Minibinder design against RNA polymerase subunit sigma-70 from Actinomycetes

The starting design was a three-helix binder of 66 residues, set against an Actinomycetes sigma-70 sequence that may be just one domain of the protein. All structures and binding effects described here were predicted by computation, and none was measured.

Target sequence: MTELDDVDLELLTSTPTRLRATAAALALLVSGKRPSLSEVARLSGVTRQALNKDHKPVAAFVGQLRSNWRPAPDSPHARLLEQLAEARAGLTRERDKRKKAEEERDRALHHLQLAEASLQAERDRAARREIVAFDRTRG

Starting binder: EEFSEEELEAFFEQAGKFMSAMEKYYEENGEDAEEELKREVKLFIEFLKENPKLFRGAPSIAALLQ

Backbone model:
Amino acid sequence: MTELDDVDLELLTSTPTRLRATAAALALLVSGKRPSLSEVARLSGVTRQALNKDHKPVAAFVGQLRSNWRPAPDSPHARLLEQLAEARAGLTRERDKRKKAEEERDRALHHLQLAEASLQAERDRAARREIVAFDRTRG
Amino acid sequence: EEFSEEELEAFFEQAGKFMSAMEKYYEENGEDAEEELKREVKLFIEFLKENPKLFRGAPSIAALLQ
Repeated sequence: MTELDDVDLELLTSTPTRLRATAAALALLVSGKRPSLSEVARLSGVTRQALNKDHKPVAAFVGQLRSNWRPAPDSPHARLLEQLAEARAGLTRERDKRKKAEEERDRALHHLQLAEASLQAERDRAARREIVAFDRTRG
Repeated sequence: EEFSEEELEAFFEQAGKFMSAMEKYYEENGEDAEEELKREVKLFIEFLKENPKLFRGAPSIAALLQ
């Protein structure tokens, strides 16, 4: 069936460019898309020519994924799973928005606390200056 | 018939770890994020080698990861 046993994991990840290209191919697969050298090149920021000339192990790996790829069957079950995935992504986005808003609130509260402390310190210094000035006029 | 629930769950776990490492890599510029992505890429490829049926690109699997 598929012969991924020839895959050299160290060669596929041996440089940042190869790591990005290999990761792009896997991301296409996870997204339900047929990996192609053109799409891998676009996503990784490497030209198709460079993949073929300088990164042959990655190009070969993409070819292996592409030749074994099959479209999923169309089914009501697949549509329900897709709807569930969309709902889960929406919940994750809302959770992230809430966390960011809470962090911004906490930062604002911290800045208010610092401003209050600074104002109190200034009031204390002003009060001490008045005591010193009062003592001079009495004394 | 194509995929058992157990096979789908294993795929989602492994693919999820990979996608998380990839997101971290692009959000964080550093050696730690690069090494994490390298590790997860290798693990995912090893997973595909052991489960050849799962890299055939089922849209329902991909939809559950989004």

The binder lay along the target helix bearing Leu19, Ala23, Leu26, Ala27 and Val30, a largely nonpolar surface. Binder helix 1 met it through Ala15, Phe18, Met19 and Met22, and helix 2 through Leu37, Val41, Phe44 and Ile45. Binder Lys42 formed a salt bridge with target Glu10. In helix 3, binder Phe55 rested on target Leu4, Leu29 and Asn68. This design served as the current lead at the outset.

Step 1. With K38R and I45F, both in helix 2, the binder was expected to bind about as tightly as before. Binder Arg38 kept the lysine's contact with target Leu19 and hydrogen-bonded to the Thr13 backbone. The larger Phe45 reached target Leu4 and Val7 but left Leu26. The pose shifted and the salt bridge to target Glu10 disappeared, so gains and losses may have cancelled. Neither substitution was kept.

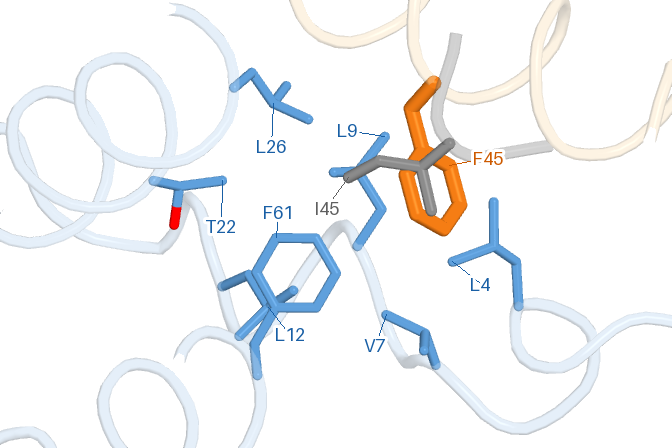
I45F near target Leu4, Val7, Leu9, Leu26 and Phe61, with the old side chain gray, the new one orange and target residues blue. Here and below, any dashes link polar atoms that lie close in one sampled model; the text counts only contacts that most of the models share.

Step 2. F18Y with F44L appeared highly detrimental to predicted binding and was rejected. In helix 1, binder Tyr18 kept the phenylalanine's contacts and added a hydrogen bond to the backbone of target Ala23. In helix 2, the shorter Leu44 still touched target Leu26 but no longer Val30. Either thinner nonpolar coverage or the cost of burying a hydroxyl could explain the drop.

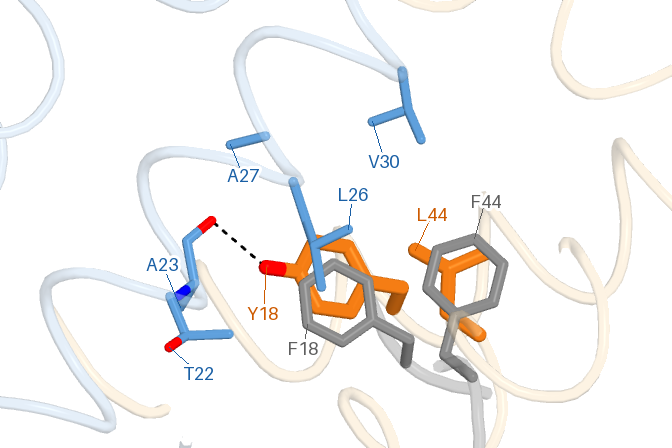
F18Y and F44L beside target Ala23, Leu26, Ala27 and Val30.

Step 3. The modelled interaction between the target and the M22L/Y26E variant benefited, and it became the current lead. Both helix 1 positions actually gave up contact: binder Leu22 only grazed target Ala23 and Ala27, and Glu26 lost the tyrosine's faint touch on target Arg20. The binder resettled, bringing its Met19 onto target Ala27 and its Ala58 onto target Leu29, while its Phe55 gained a backbone hydrogen bond to target Asn68. The benefit may have come from this new seating.

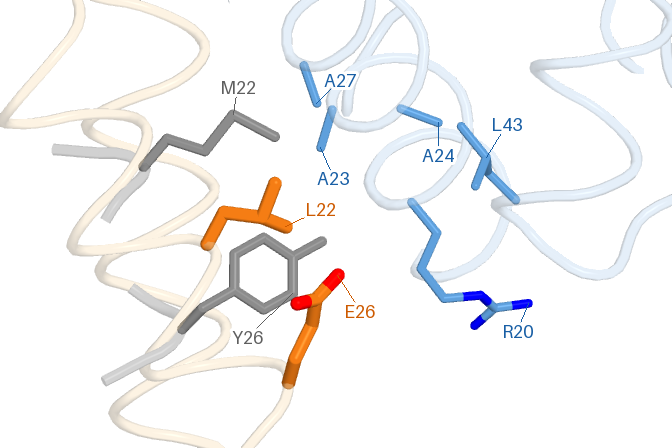
M22L and Y26E with target Arg20, Ala23, Ala24 and Ala27.

Step 4. The E5L/R39K variant was predicted to show weaker binding than the current lead and was dropped. Neither binder position, in helices 1 and 2 respectively, had a lasting target contact before or after. Yet the pose moved, and helix 3 lost its hydrogen bond to target Asn68 and contacts with Leu29 and Trp69. Local contacts did not explain this.

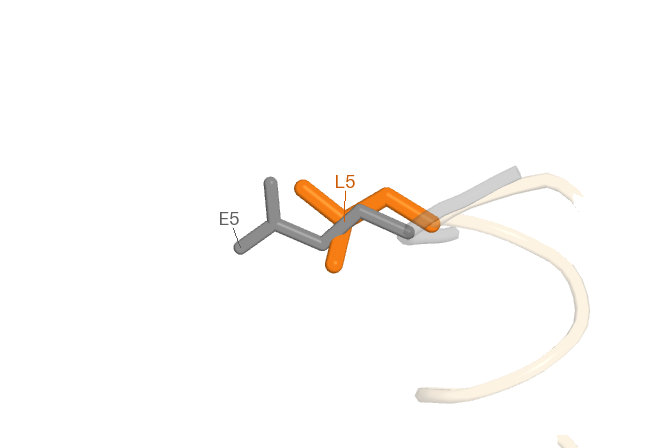
E5L, with the old binder superimposed on the new pose and no target residue near enough to draw.

Step 5. E34D with V41W was a large loss for predicted binding and was discarded. The variant could not be placed reliably on the target, so its contacts were unknown. Within helix 2, binder Glu34 had been peripheral, whereas Val41 had nestled against target Leu19, Ala23 and Leu26. Tryptophan was plausibly too bulky for that central spot, though it was not tested alone.

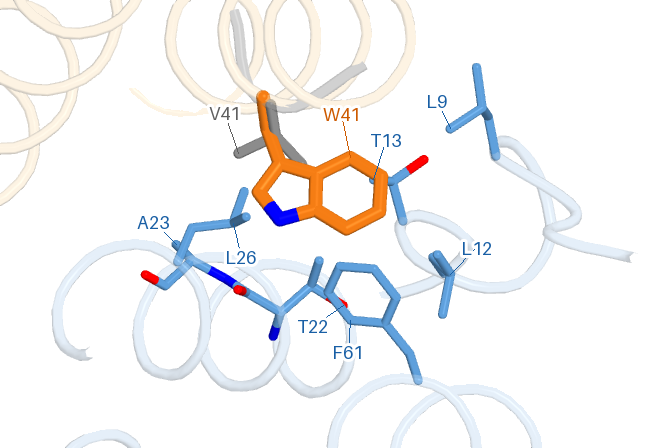
V41W superimposed on the earlier design's pose, among target Leu12, Thr13, Thr22, Ala23 and Leu26.

Step 6. With V41L and S60Q, the binder was expected to bind about as tightly, and the current lead stayed. Binder Leu41 held target Ala23 and Leu26 and exchanged Leu19 for Thr22, suggesting room for a modestly larger aliphatic group. In helix 3, Gln60 reached target Pro73 and Leu80, where serine had made no stable contact. Binder Phe18 and Leu37 meanwhile slipped off target Ala27 and Ala23 respectively.

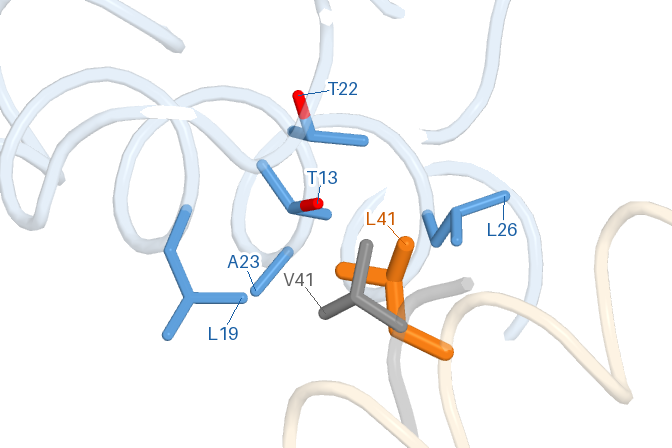
V41L facing target Leu19, Thr22, Ala23 and Leu26.

Step 7. E1D with K38F appeared detrimental to binding in the model and was not kept. The binder's first residue stayed clear of the target, and its Phe38 touched target Thr13 and Leu19 just as lysine had. The contacts offered no clear cause. Since arginine had been tolerated, this site may prefer a flexible chain with a charged tip to a rigid ring.

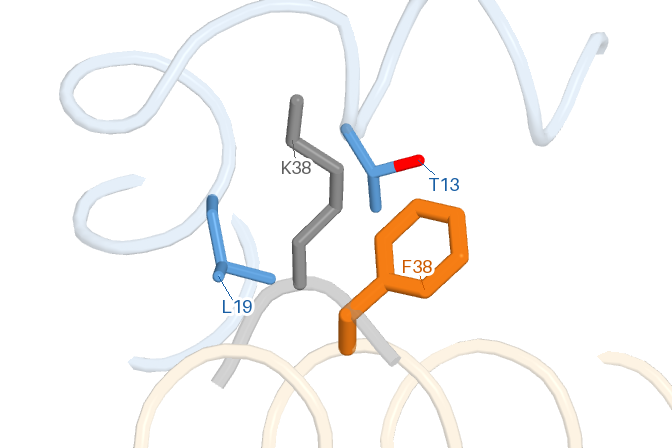
K38F next to target Thr13 and Leu19.

Step 8. The predicted interaction between the target and the P59A/S60E variant improved, making it the new current lead. In helix 3, binder Ala59 kept the proline's contact with target Trp69 and traded Leu29 for Pro71. Glu60 lay against target Ala72 and Pro73, which serine had not engaged, and binder Phe55 settled onto target Leu29. Removing proline's backbone constraint and lengthening its neighbour may together have fitted this helix to the target loop.

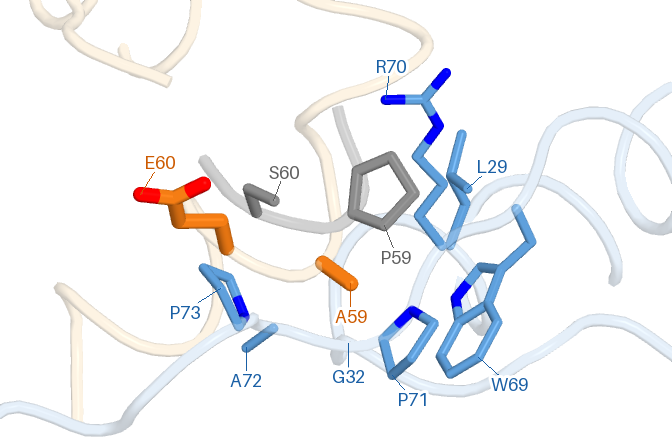
P59A and S60E along the target loop from Trp69 to Pro73.

Step 9. The R56Y/E60V variant was predicted to bind far more weakly than the current lead and was rejected. Binder Tyr56 removed a like-charge pairing with target Arg70 and touched Trp69, but Val60 lost hold of target Ala72 and Pro73. The pose changed: binder Ile61 met target Ala72, Ala78 and Leu81, while binder Phe55 lost target Leu65 and its hydrogen bond to Asn68. Valine, branched near the backbone and poorly suited to helices, may have unsettled helix 3.

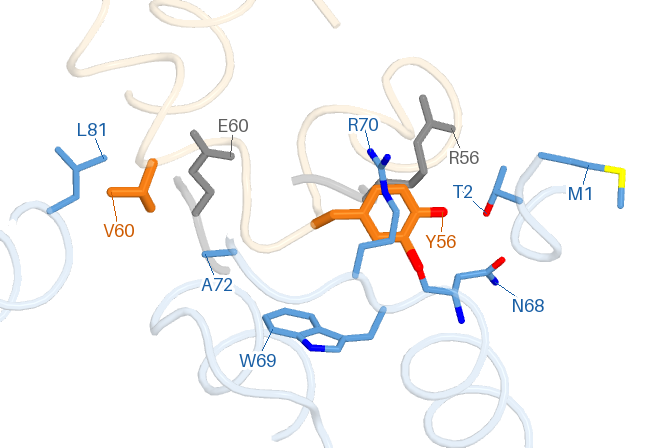
R56Y and E60V near target Asn68, Trp69, Arg70 and Ala72.

Step 10. A15S with A59P was a loss for predicted binding and was set aside. Binder Ser15 touched target Val30 as alanine had, though with a polar group. The restored Pro59 left target Trp69 and Pro71 and only brushed Ala72. As the pose shifted, helix 3 also lost target Pro73 and the hydrogen bond to Asn68. This supported alanine at binder position 59, although the serine may have contributed.

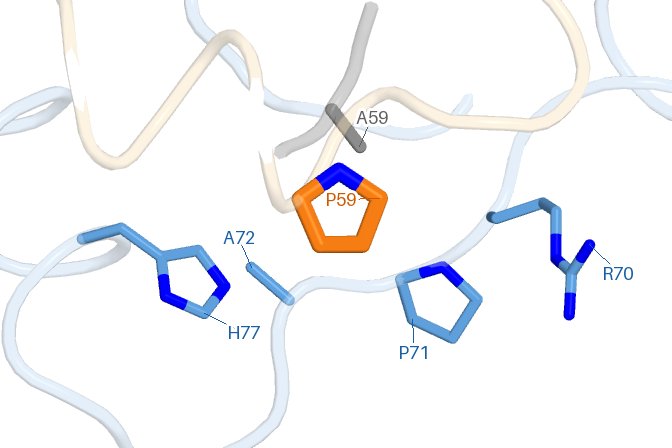
A59P by target Arg70, Pro71 and Ala72, with the old binder superimposed on the new pose.

Step 11. With E46Q and F55L, the binder was expected to bind about equally well, so neither was adopted. In helix 2, binder Gln46 had a lighter touch on target Leu9 than glutamate. Leu55 kept target Leu4 and Asn68 but gave up Thr2, Leu29, Leu65 and the hydrogen bond. New contacts from binder Pro52 to target Glu3 and binder Ala59 to target Gly32 perhaps compensated.

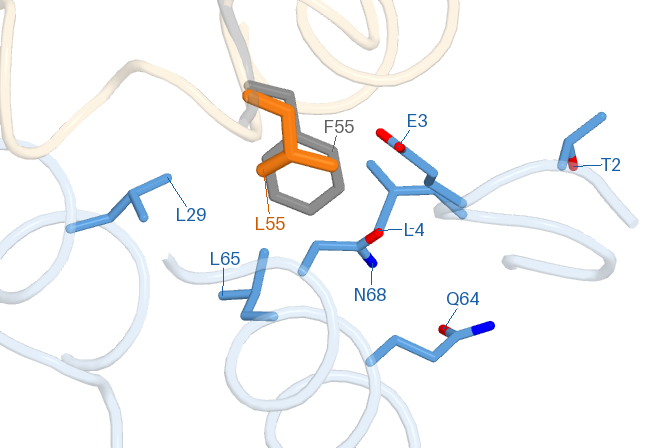
F55L among target Thr2, Leu4, Leu29, Leu65 and Asn68.

Step 12. V41I with F55K appeared severely detrimental to predicted binding and was discarded. Binder Ile41 traded target Leu19 for Thr13 and Thr22, while Lys55 retained only target Leu4. The pose shifted, pulling binder Ile45 off target Leu26. A charge in the phenylalanine's largely nonpolar niche was a likely cause, but isoleucine could also have displaced helix 2.

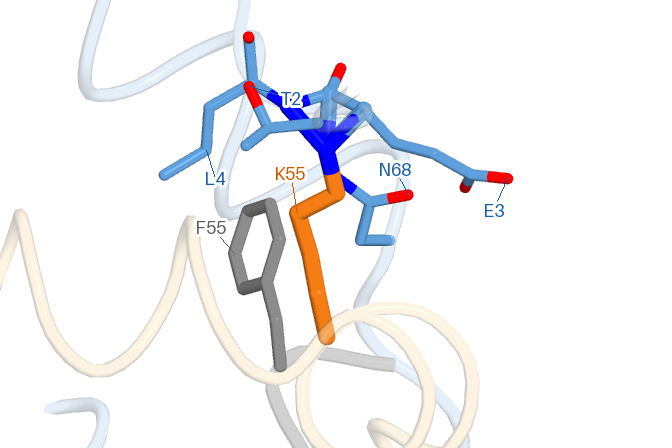
F55K near target Thr2, Glu3, Leu4 and Asn68, with the old binder superimposed on the new pose.

Step 13. The modelled interaction between the target and the F55M/E60Y variant was essentially unaffected, and the current lead remained. Like leucine, binder Met55 held target Leu4 and Asn68, suggesting that nonpolar character mattered more here than a ring. Tyr60 kept target Pro73 and released Ala72, which binder Ala59 picked up.

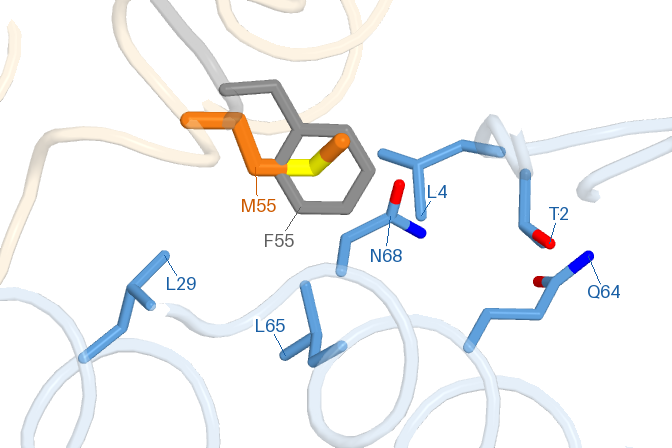
F55M with target Leu4, Leu29, Leu65 and Asn68.

Step 14. The L48W/E60M variant was predicted to show much weaker binding than the current lead and was dropped. In helix 2, binder Leu48 had only skimmed target Leu4, Leu26 and Leu29, whereas Trp48 pressed on Leu4, Leu29 and Leu65. Binder Met60 kept only target Pro73. The indole may have crowded binder Phe55, which used the same leucines and lost its hydrogen bond to target Asn68.

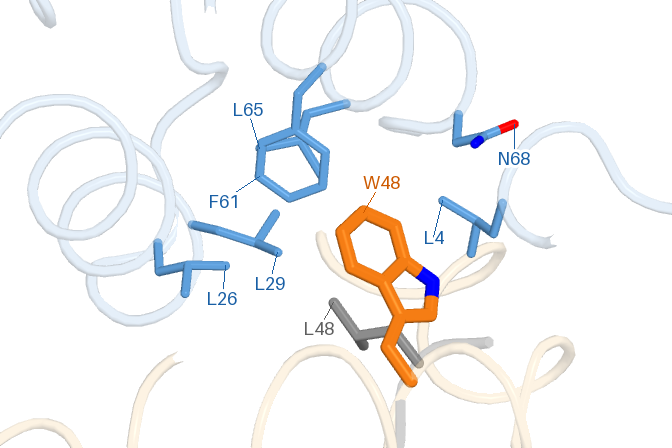
L48W among target Leu4, Leu26, Leu29, Phe61 and Leu65.

Step 15. K49R with E60A was binding-neutral in the prediction and was not carried forward. In helix 2, binder Arg49 kept the lysine's contact with target Leu4 and added hydrogen bonds to the backbone of target Thr2, Leu4 and Val7. Ala60 touched target Ala72 but no longer Pro73. The changes may have offset each other, or the new bonds may have gained little over bonds to water.

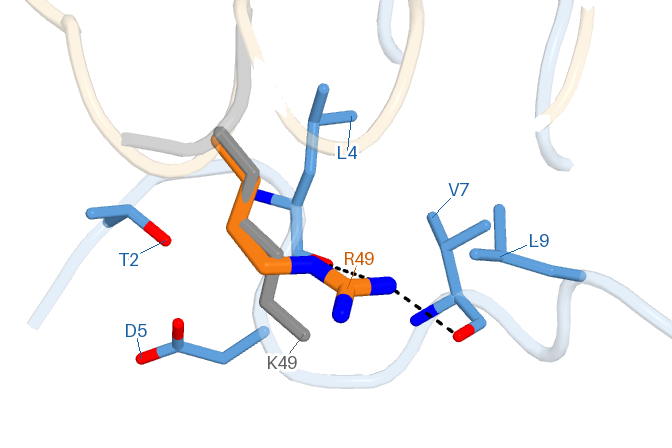
K49R beside target Thr2, Leu4, Asp5 and Val7.

Step 16. With L22I and R56Y, the binder was expected to bind about as tightly, leaving the current lead in place. Binder Ile22 grazed target Ala23 and Ala27 as leucine had. Tyr56 stayed on target Arg70 without the like charge and exchanged Thr2 for Asn68, while binder Phe55 lost its hydrogen bond. That bond was apparently dispensable, and the drop in step 9 more likely arose from E60V or its pairing with R56Y.

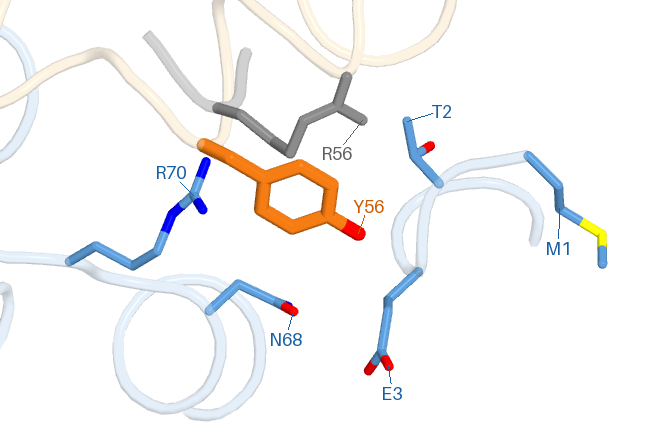
R56Y near target Thr2, Asn68 and Arg70.

Step 17. E60Y with A62Y appeared detrimental to predicted binding and was rejected. In helix 3, binder Tyr60 kept target Ala72 and Pro73. Tyr62 lay against target Val30 and Ser31, which alanine had merely brushed, and the hydrogen bond to target Asn68 was lost. Because Tyr60 had been tolerated in step 13, bulk at binder position 62 was the likelier problem.

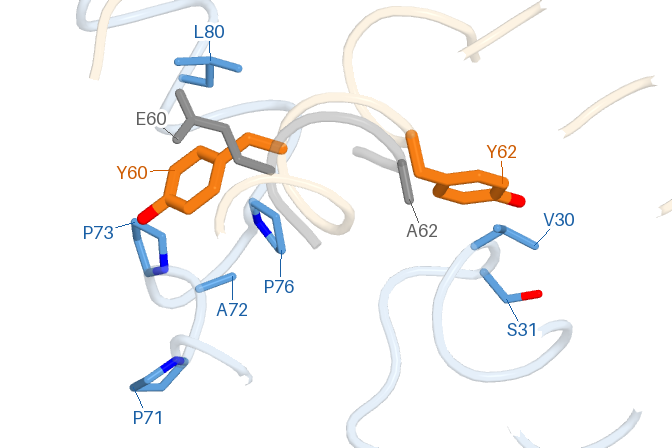
A62Y and E60Y with target Val30, Ser31, Ala72 and Pro73.

Step 18. The predicted interaction between the target and the L37I/F44R variant suffered badly, and it was discarded. In helix 2, binder Ile37 kept target Leu19 but lost Ala23, and Arg44 kept target Leu26 but lost Val30. The pose shifted, loosening helix 3 as well. Arginine put a charge against a nonpolar patch and, as in step 2, a large drop accompanied the loss of binder Phe44's reach to target Val30.

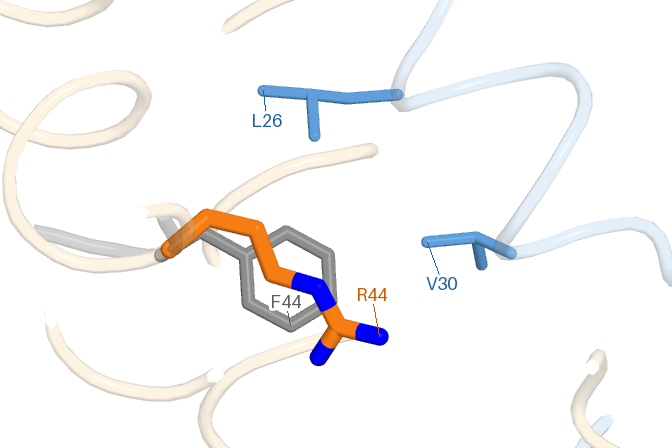
F44R at target Leu26 and Val30, with the old binder superimposed on the new pose.

The best design overall came from step 8 and carried M22L, Y26E, P59A and S60E. It was predicted to bind better than the start, with a confidently modelled interface.

Final binder: EEFSEEELEAFFEQAGKFMSALEKYEEENGEDAEEELKREVKLFIEFLKENPKLFRGAAEIAALLQ

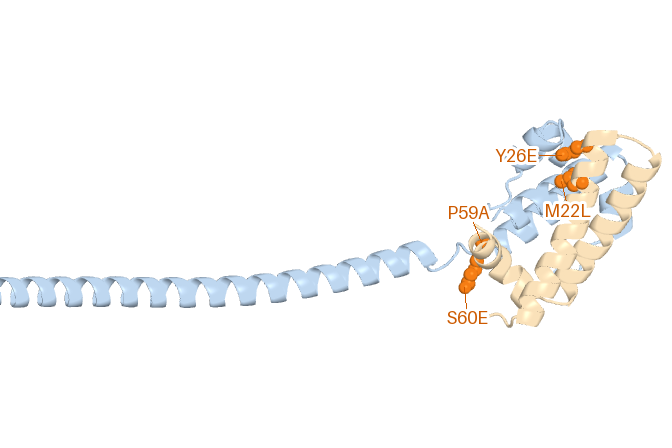
The final complex, with the target pale blue, the binder pale orange and side chains differing from the start as orange spheres.

The predictions favored close nonpolar coverage of target Leu19, Ala23, Leu26, Ala27 and Val30. On the binder, this meant phenylalanine at 18 and 44, leucine at 37 and valine or leucine at 41, with Ile45 extending to target Leu9 and Phe61. Binder position 55 suited phenylalanine, leucine or methionine against target Leu4 and Asn68, while 38 and 49 accepted lysine or arginine. Along the target loop from Trp69 to Pro73, binder Ala59 with Glu60 was favored, although position 60 tolerated several side chains.

Because substitutions came in pairs, the binder changes to avoid remained inferences: tryptophan at 41 or 48, aromatic bulk at 38 or 62, positive charge at 44 or 55, proline at 59, valine at 60 and any replacement of Phe44 that uncovers target Val30. Extra hydrogen bonds or larger side chains did not reliably improve predicted binding, and both gains coincided with helix 3 making new contacts with the target.